# Sequence variants of a minibinder against a histone H3 lysine-79 methyltransferase

The target is histone-lysine N-methyltransferase, H3 lysine-79 specific, from Protostomia; the chain used here may be one domain of it.

Target sequence: MIDEIEITSEDVFLDLGSGVGQVVLQMAAATPCKICLGVEKADVPSRYAEQMTASFKKWMGWYGKKYGEYKLLKGDFLTQEYREKITSASIVFVNNFAFGPTVDHSLKERFADLKDGARIVSSKSFCPLNFRITDRNLS

Starting design, a 75-residue minibinder: DDDDDDEEVEELEAELRAAARRAVREARRRGASKSSIFFAYIRATRDYLTSSLLERFPPSKVFDAFFAAFFFFLN

Predicted complex (target, then binder):
Amino acid sequence: MIDEIEITSEDVFLDLGSGVGQVVLQMAAATPCKICLGVEKADVPSRYAEQMTASFKKWMGWYGKKYGEYKLLKGDFLTQEYREKITSASIVFVNNFAFGPTVDHSLKERFADLKDGARIVSSKSFCPLNFRITDRNLS
Amino acid sequence: DDDDDDEEVEELEAELRAAARRAVREARRRGASKSSIFFAYIRATRDYLTSSLLERFPPSKVFDAFFAAFFFFLN
């Protein structure tokens, strides 16, 4: 358990673009999160997620370790179906390195509705770890 | 004779550990928090998994090496 990370059983973890699901599984294994969710649109990574999960369960069973609840979902996280999942998360993980401006803008709009204290972990700055970034500096 | 799958998994594990170590060292050098260091590990191993290992090796070996490296990092 990663005791020195302030992650508690009240946290809801969400990986946007979860790929083969490895990050979600790592979080379920290493943290007390209430639930760890991943959303992935692409077919090939989603098919690999089954094999990743099988390997995960083998390793957790071999080490006799418990893990938290997780769900690996196939879908587009920008649809209305996923809006509440995003705004209800307390920790959002997103690899935004290759996002274009339309996706970036749409995510920022959803992130404006995150609860106070929610944390965003991204691969490049579009939302610093101080959540609720607005582009008020026009200079 | 089967190829020695344990040896190949150990080599892949070492590659993952090396990739993660560079990212973790860089995060520590910047004075990152412990949670930021943990996420640096997670990002580095995710990137290496998808950009290098899955293109070159069977998923079963890659995922076994991935979890072996992860449990090493946790301990």
């Amino acid at each position: 358990m990663i005791d020195e990370i302030e992650i508690t059983s009240e946290d809801v973890f969400l990986d946007l673009g979860s790929g083969v699901g490895q990050v979600v599984l790592q979080m379920a294994a290493a943290t007390p999160c209430k639930i760890c969710l991943g959303v992935e649109k692409a077919d090939v990574p989603s098919r690999y997620a089954e094999q990743m999960t099988a390997s995960f369960k083998k390793w957790m069973g071999w080490y006799g370790k418990k893990y938290g609840e997780y769900k690996l979902l196939k879908g587009d996280f920008l649809t209305q179906e996923y809006r509440e999942k995003i705004t209800s998360a307390s920790i959002v993980f997103v690899n935004n390195f290759a996002f274009g401006p339309t996706v970036d803008h749409s995510l920022k709009e959803r992130f404006a509705d995150l609860k106070d204290g929610a944390r965003i972990v991204s691969s490049k700055s579009f939302c610093p770890l101080n959540f609720r970034i607005t582009d008020r500096n026009l200079s | 004779d089967d190829d020695d799958d344990d040896e190949e998994v150990e080599e892949l594990e070492a590659e993952l550990r090396a990739a993660a170590r560079r990212a973790v060292r860089e995060a520590r050098r910047r004075g990152a928090s412990k949670s930021s260091i943990f996420f640096a590990y997670i990002r580095a191993t995710r990137d290496y998994l998808t950009s290098s290992l899955l293109e070159r090796f069977p998923p079963s070996k890659v995922f076994d090496a991935f979890f072996a490296a992860f449990f090493f990092f946790l301990n």

Every structure and every binding outcome below is the output of a model; none has been measured.

## 1. Tyrosine in place of Phe38

The first variant changes one residue in helix 2 of the starting design, which serves as the first parent sequence. Versus that parent, tyrosine in place of Phe38 is predicted to bind far worse. The original phenylalanine lies against Ile2, Ile5, Met27 and Ala30 of the target, a largely hydrophobic surface. Tyrosine keeps only marginal contact with the target's Gln26, Met27 and Ala30, and the binder's Ile42 and Leu74 lose their contacts with target Phe93 and Ile2. The likely reason is that the added hydroxyl is poorly suited to so greasy a surface. Phe38 stays.

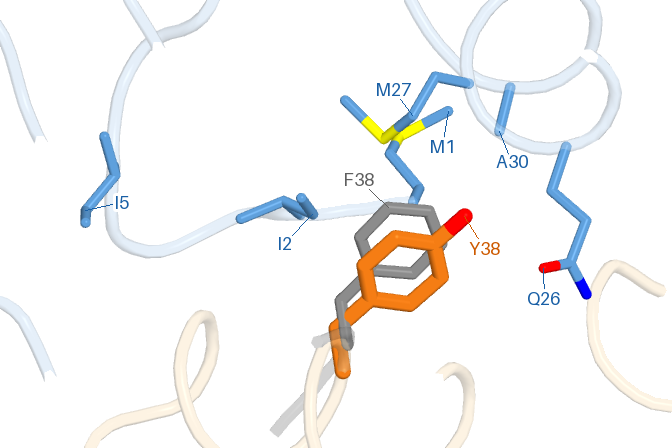
Tyrosine in place of Phe38, with the old side chain in gray, the new one in orange and target residues Met1, Ile2, Ile5, Gln26, Met27 and Ala30 in blue. Here and below, any dashes link polar atoms that lie close in one sampled model; a bond that most other predictions lack is treated as absent in the text.

## 2. Glycine in place of Ala20, tryptophan in place of Phe67, lysine in place of Ala68

This variant makes one swap in helix 1 and two in helix 3. A note on the three together: they are predicted to improve affinity for the target, and all three pass into the new parent sequence. Residue 20 touches nothing on the target before or after. Phe67 already sits among target residues Leu25, Met52, Ser55, Phe56 and Trp59; Trp67 keeps these, adds Gln22 and Gln26, and hydrogen-bonds through its side chain to the backbone of Met52. Residue 68 rests on the target's Trp59 as either alanine or lysine. Against these gains, the binder's Phe71 gives up Trp59 and Met60. The larger aromatic surface of tryptophan probably helps, but this variant alone cannot divide the credit.

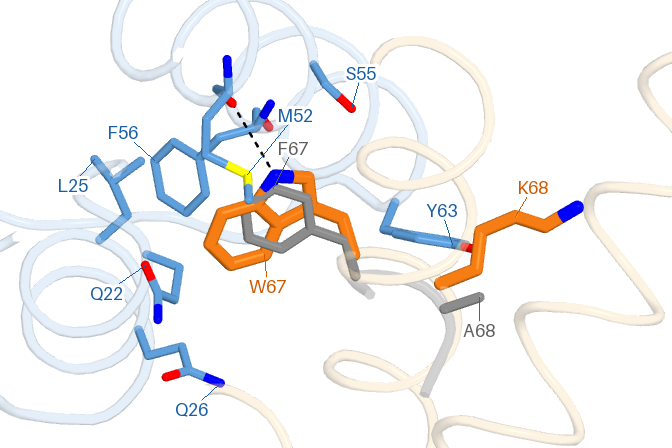
Tryptophan in place of Phe67 and lysine in place of Ala68, shown with target residues Gln22, Leu25, Gln26, Met52, Ser55, Phe56 and Tyr63.

## 3. Serine in place of Asp1, phenylalanine in place of Leu49, phenylalanine in place of Trp67

These swaps fall in the N-terminal loop, helix 2 and helix 3. It seems that the trio, when placed in the parent sequence, is strongly unfavorable to predicted binding. Residue 1 has no target contact in either form. At position 49, leucine lies against the target's Gln22, whereas phenylalanine turns to Val20 and Met52. At position 67, phenylalanine retains Leu25, Met52, Ser55, Phe56 and Trp59 of the target but loses Gln22, Gln26 and the hydrogen bond to the backbone of Met52. Phenylalanine has no polar group with which to make that bond, which may account for part of the loss; the share due to position 49 is unknown. The parent is unchanged.

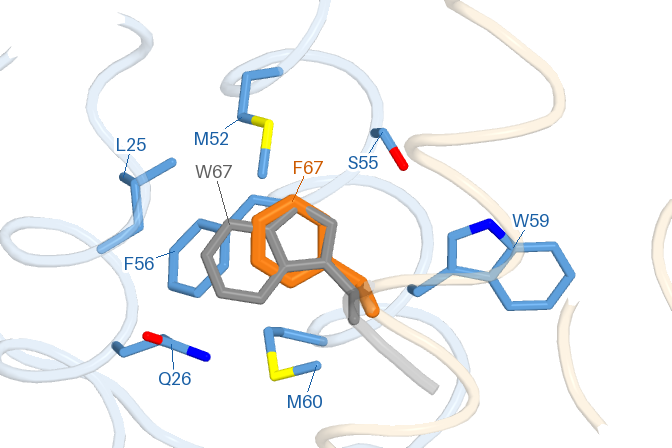
Phenylalanine in place of Trp67, shown with target residues Leu25, Gln26, Met52, Ser55, Phe56, Trp59 and Met60.

## 4. Phenylalanine in place of Tyr41, leucine in place of Phe70, serine in place of Leu74

One swap lies in helix 2 and two lie in helix 3. Versus the parent sequence, this combination is predicted to bind far worse. Residue 41 only grazes the target's Gln26 in both forms, and residue 70 rests on that same Gln26 whether it is phenylalanine or leucine. Leu74 makes slight contact with Ala30 and Lys65 of the target; Ser74 makes none. Elsewhere, the binder's Trp67 loses Gln22 while Phe71 gains Met60. Serine is small and polar, so it probably gives up hydrophobic contact at position 74, yet such modest changes do not fully explain so large a drop. None of the three swaps is kept.

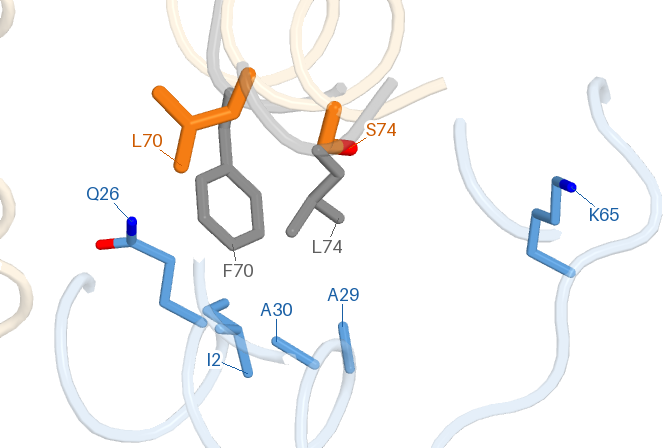
Leucine in place of Phe70 and serine in place of Leu74, shown with target residues Ile2, Gln26, Ala29, Ala30 and Lys65.

## 5. Arginine in place of Lys34, alanine in place of Val62, leucine in place of Trp67

The first swap is in helix 2, the others in helix 3. A note on this set: it is predicted to weaken affinity for the target. Arg34 keeps both the packing and the salt bridge that Lys34 has with the target's Glu4, and residue 62 touches no target residue in either form. Leu67 holds on to Met52, Ser55, Phe56 and Trp59 but loses Gln22, Leu25, Gln26 and the hydrogen bond to the Met52 backbone. The backbones of the binder's Phe63 and Asp64 also lose their hydrogen bonds to target Ser55. Leucine is smaller than tryptophan and cannot replace its hydrogen bond, a plausible contributor, though the swaps are not separated here. The parent stands.

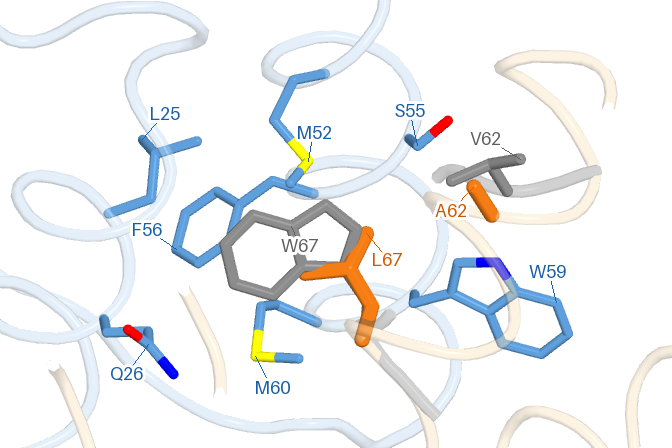
Leucine in place of Trp67 and alanine in place of Val62, shown with target residues Leu25, Gln26, Met52, Ser55, Phe56, Trp59 and Met60.

## 6. Proline in place of Lys61

Residue 61 sits near the start of helix 3. It seems that proline in place of Lys61, when placed in the parent sequence, is favorable to predicted binding, and it is carried forward into a new parent. Neither side chain touches the target. The one change at the interface is distant: the side chain of the binder's Ser35 gains a hydrogen bond to the backbone of target Ile5. The contacts therefore offer no direct explanation. Proline restricts the backbone, so the benefit may come from a stiffer binder.

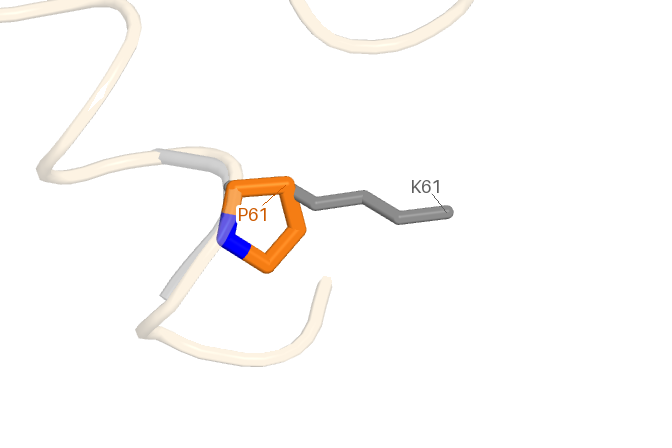
Proline in place of Lys61, with no target residue close enough to be drawn.

## 7. Histidine in place of Arg46, asparagine in place of Lys68, alanine in place of Phe70

This variant alters helix 2 once and helix 3 twice. Versus the parent sequence, it is predicted to bind far worse. Arg46 lies against Gln22 and Asn95 of the target, and His46 keeps only Gln22. Asn68 still rests on the target's Trp59 and adds a hydrogen bond to Tyr63. Ala70 hardly reaches the Gln26 that Phe70 covers. Around them, the binder's Leu49 and Trp67 both lose Gln22. The shorter side chains at 46 and 70 probably leave target surface uncovered, but the blame cannot be apportioned. The parent remains as it was.

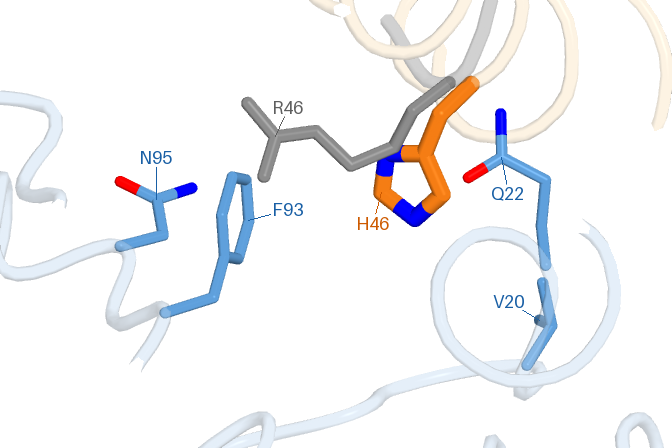
Histidine in place of Arg46, shown with target residues Val20, Gln22, Phe93 and Asn95.

## 8. Arginine in place of Lys34

Here a helix 2 residue is swapped by itself. A note on arginine in place of Lys34: it is predicted to leave affinity for the target about as it is. In the current parent, Lys34 has only marginal contact with the target's Glu4, and Arg34 has the same. The swap preserves the positive charge, which fits the lack of any clear effect. Lysine stays in the parent.

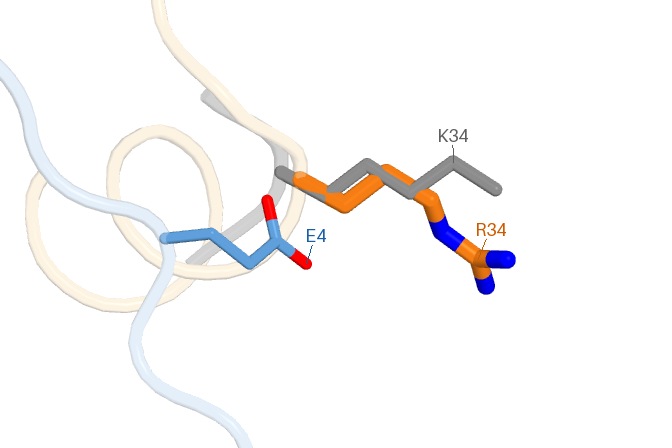
Arginine in place of Lys34, shown with target residue Glu4.

## 9. Valine in place of Ala19, arginine in place of Lys34, glutamate in place of Ser36

These swaps span helix 1 and the beginning of helix 2. It seems that the set, when placed in the parent sequence, is roughly inconsequential for predicted binding. Residue 19 faces no target residue in either form. Arg34 now forms a salt bridge with Glu4 of the target and leans on Ile5, while Glu36 loses the slight touch that Ser36 has with Ile2. The binder's Phe38 gains Ile2, but Ser33 loses Glu4 and the Ser35 side chain loses its hydrogen bond to the Ile5 backbone. These gains and losses may simply offset one another. The parent is retained.

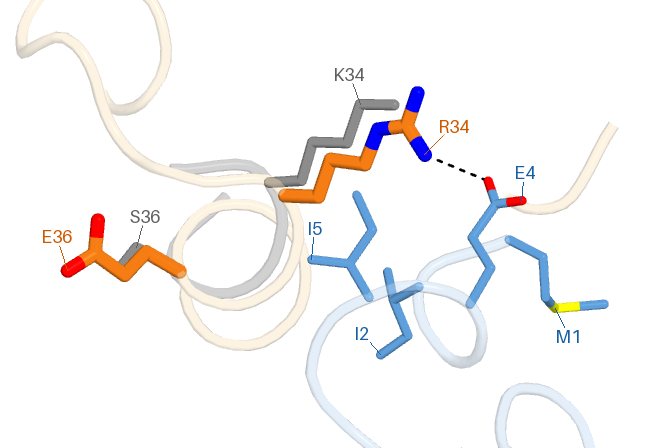
Arginine in place of Lys34 and glutamate in place of Ser36, shown with target residues Met1, Ile2, Glu4 and Ile5.

## 10. Phenylalanine in place of Tyr41, lysine in place of Leu49, phenylalanine in place of Pro59

Two of these swaps are in helix 2 and one is at the start of helix 3. Versus the parent sequence, the three together are predicted to bind far worse. Residue 41 again only skims the target's Gln26. Leu49 covers Gln22, whereas Lys49 has no lasting contact. Phe59 keeps the target's Tyr48 and adds Gln51, yet nearby the binder's Phe63 loses Tyr48, and the backbones of Phe63 and Asp64 lose their hydrogen bonds to Ser55. A bulkier ring at 59 may disturb its neighbors, though lysine at 49 could matter as much. No swap is kept.

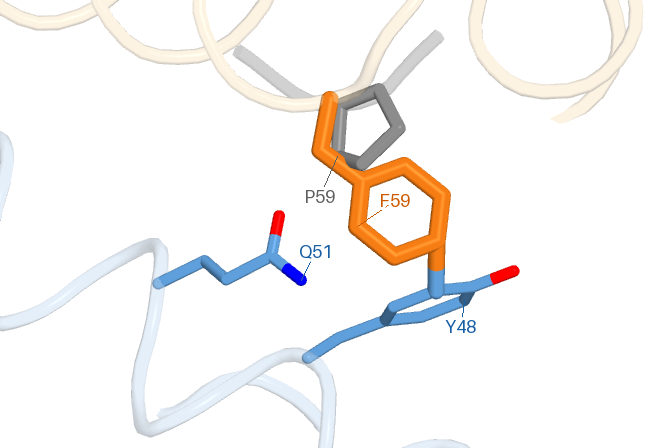
Phenylalanine in place of Pro59, shown with target residues Tyr48 and Gln51.

## 11. Valine in place of Ile42, tyrosine in place of Arg43, threonine in place of Trp67

The first two positions are in helix 2, the third in helix 3. A note on this combination: it is predicted to weaken affinity for the target severely. Val42 keeps Val23 and Gln26 of the target but loses Phe93. Arg43 uses its side chain to hydrogen-bond to the backbone of Ser122; Tyr43 instead lies against Phe93, Asn95, Ser123 and Phe131. Thr67 retains only Phe56 and Trp59 from the wide contact of Trp67. The binder also shifts on the target, so no single contact tells the story. Loss of the large aromatic surface at 67 is a probable contributor. The parent is unchanged.

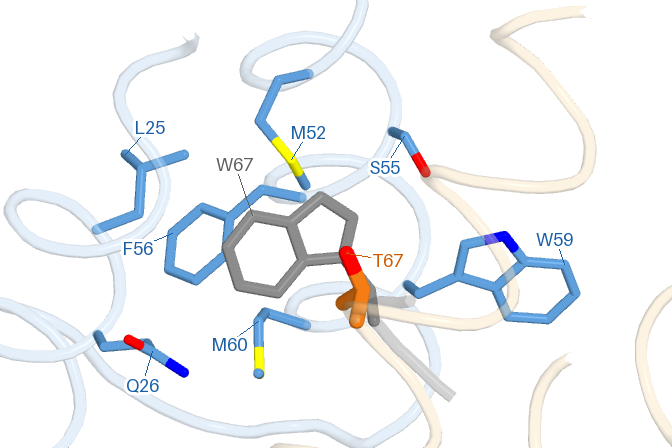
Threonine in place of Trp67, shown with target residues Leu25, Gln26, Met52, Ser55, Phe56, Trp59 and Met60.

## 12. Tyrosine in place of Lys68

This is a lone swap in helix 3. It seems that tyrosine in place of Lys68, when placed in the parent sequence, is strongly unfavorable to predicted binding. Both side chains rest on the target's Trp59, so the direct contact survives. The losses lie elsewhere: the backbones of the binder's Phe63 and Asp64 no longer hydrogen-bond to target Ser55, and Ser33 leaves Glu4. Tyrosine is bulky and lacks lysine's charge, which may be what upsets the fit, but the contacts explain the size of the effect only in part. Lys68 stays.

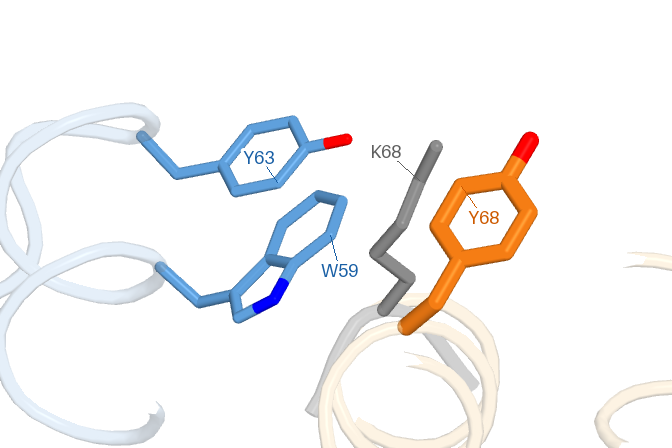
Tyrosine in place of Lys68, shown with target residues Trp59 and Tyr63.

## 13. Histidine in place of Pro59

Position 59, at the start of helix 3, is now changed alone. Versus the parent sequence, histidine in place of Pro59 is predicted to bind worse. Proline lies against the target's Tyr48; histidine has no steady contact there, and a new contact between the binder's Leu49 and target Met52 does not make up for it. Histidine is more polar than proline, which may make it a weaker partner for the tyrosine ring. Pro59 is kept.

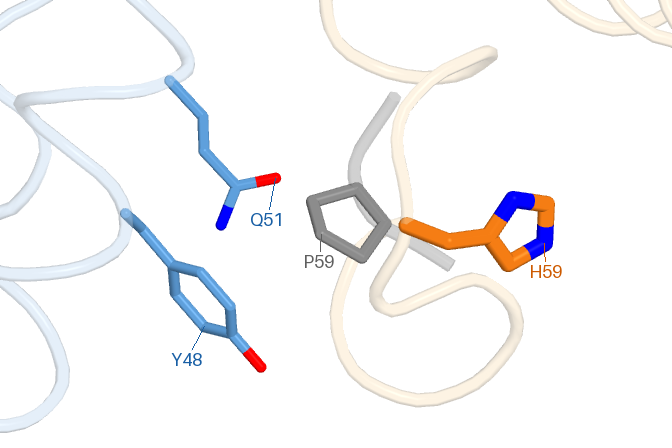
Histidine in place of Pro59, shown with target residues Tyr48 and Gln51.

## 14. Arginine in place of Lys34, alanine in place of Ile42, phenylalanine in place of Trp67

Two helix 2 swaps accompany one in helix 3. A note on the group: it is predicted to weaken affinity for the target. Arg34 moves from a slight contact with Glu4 to an equally slight one with Asp3. Ala42 barely reaches Val23 and Gln26 of the target and loses Phe93. Phe67 gives up Gln22, Gln26 and the hydrogen bond to the Met52 backbone, and the binder's Ser35 loses its contacts with Ile5. Alanine is too small to fill the space of isoleucine, so both 42 and 67 may contribute. The parent stands.

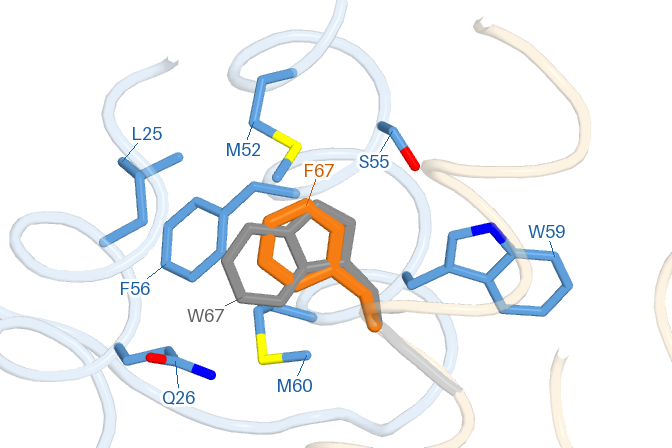
Phenylalanine in place of Trp67, shown with target residues Leu25, Gln26, Met52, Ser55, Phe56, Trp59 and Met60.

## 15. Arginine in place of Lys34, glutamate in place of Arg43, aspartate in place of Phe63

These swaps touch helix 2 twice and helix 3 once. It seems that the trio, when placed in the parent sequence, is strongly unfavorable to predicted binding. The model does not settle on a reliable bound arrangement, so the new contacts cannot be read. In the parent, Arg43 hydrogen-bonds to the backbone of target Ser122, and Phe63 lies against Tyr48, Gln51 and Met52. Glutamate reverses the charge at 43, and aspartate puts a charge where an aromatic ring had been; either could be harmful. The parent is unchanged.

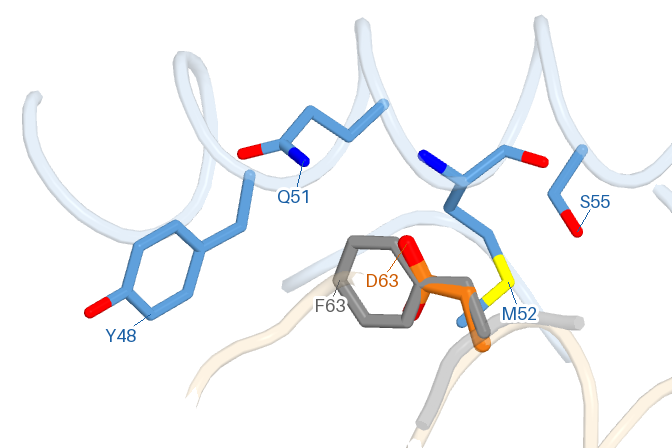
Aspartate in place of Phe63, shown with target residues Tyr48, Gln51, Met52 and Ser55.

## 16. Phenylalanine in place of Trp67

The helix 3 tryptophan is now swapped without companions. Versus the parent sequence, phenylalanine in place of Trp67 is predicted to bind worse. Phenylalanine keeps Leu25, Met52, Ser55, Phe56 and Trp59 of the target, but loses Gln22, Gln26 and the side-chain hydrogen bond to the Met52 backbone. With nothing else altered, the drop belongs to this position, and the smaller ring without a polar group is the likely cause. Trp67 stays.

## 17. Arginine in place of Tyr41, tyrosine in place of Arg46, threonine in place of Lys68

Two swaps lie in helix 2 and one in helix 3. A note on these three: together they are predicted to weaken affinity for the target severely. Again the model finds no dependable placement for the binder, so only the parent's contacts can be discussed. There, Tyr41 skims Gln26 of the target, Arg46 lies against Gln22 and Asn95, and Lys68 rests on Trp59. Two of the swaps remove a positive charge and one adds it elsewhere, which may matter, but the contributions cannot be separated. The parent is retained.

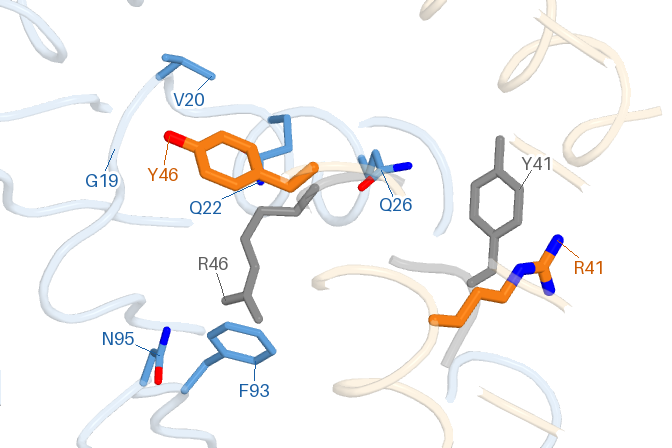
Tyrosine in place of Arg46 and arginine in place of Tyr41, shown with target residues Gly19, Val20, Gln22, Gln26, Phe93 and Asn95.

## 18. Alanine in place of Val62

This single swap is in helix 3, beside Phe63. It seems that alanine in place of Val62, when placed in the parent sequence, is unfavorable to predicted binding. Neither side chain touches the target, but the backbone of the neighboring Phe63 loses its hydrogen bond to target Ser55. Alanine is smaller than valine, so the swap may loosen the binder's own packing and act indirectly. Val62 is kept.

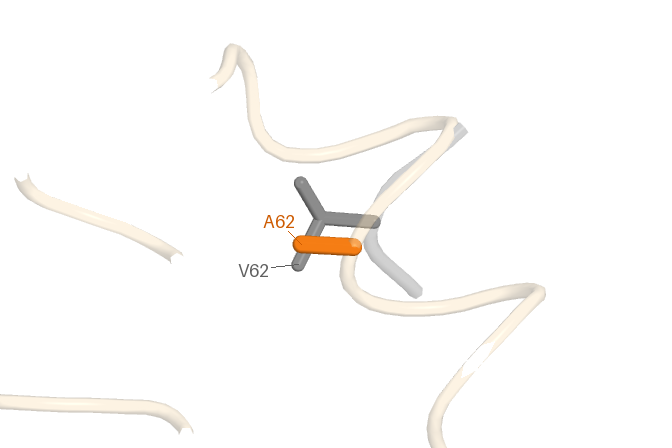
Alanine in place of Val62, with no target residue close enough to be drawn.

## 19. Serine in place of Lys34

Position 34 in helix 2 is changed alone once more. Versus the parent sequence, serine in place of Lys34 is predicted to bind about equally well. Lysine's marginal contact with the target's Glu4 disappears, and nothing replaces it. A contact that slight probably contributes little, even between opposite charges. The parent sequence keeps lysine.

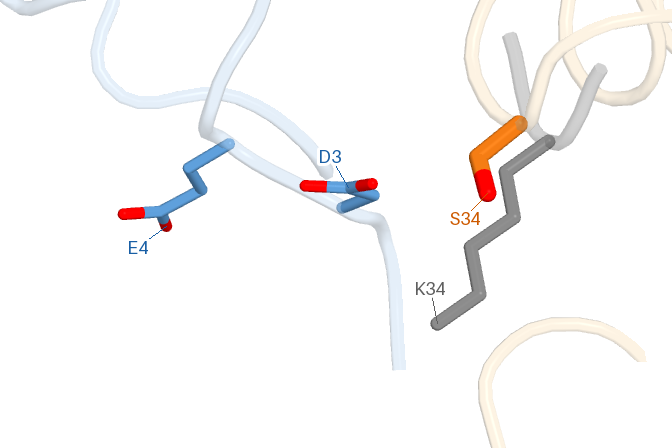
Serine in place of Lys34, shown with target residues Asp3 and Glu4.

## The final design

The overall best is the parent sequence that first appears with Pro61. It differs from the starting design by Gly20, Trp67, Lys68 and Pro61, and is predicted to bind far better than that start, through an interface modelled with confidence.

Final design: DDDDDDEEVEELEAELRAAGRRAVREARRRGASKSSIFFAYIRATRDYLTSSLLERFPPSPVFDAFWKAFFFFLN

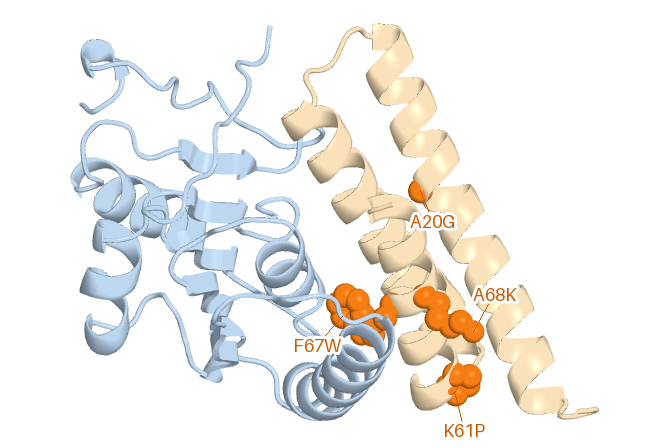
The whole final complex, with the target in pale blue, the binder in pale orange and the side chains that differ from the start as orange spheres.

## What this target wants from a binder

The predictions favor a binder whose second and third helices lay a broad hydrophobic and aromatic face on the target. The clearest case is position 67, which calls for tryptophan: its ring spans the target's Gln22, Leu25, Gln26, Met52, Ser55, Phe56 and Trp59, and its side chain bonds to the Met52 backbone. Phenylalanine alone is predicted to be worse there, and leucine and threonine appear only in weaker combinations. Position 38 wants phenylalanine rather than tyrosine against Met27 and Ala30, and position 59 favors proline over histidine beside Tyr48.

Other preferences are more tentative, because the swaps came in groups. Bulky hydrophobic residues look sensible at 42, 49, 63, 70 and 74, and arginine at 43 and 46. Every combination that changes one of these is predicted to be worse, but no variant isolates them. The binder's Asp64, which pairs with the target's Lys58 and also bonds to Ser55 and Trp59, is never varied, so its value is inferred from contacts alone.

Position 68 accepts lysine, while tyrosine alone is predicted to be much worse, even though it still reaches Trp59. Position 34 is tolerant: lysine, arginine and serine come out about the same, so the nearby acidic Glu4 offers little reward. Residues that never touch the target can still count, as proline at 61 and valine at 62 suggest.

What the predictions advise against is trimming the aromatic surface at 67, placing a polar group at 38 or 59, and judging a swap only by whether its own contact survives.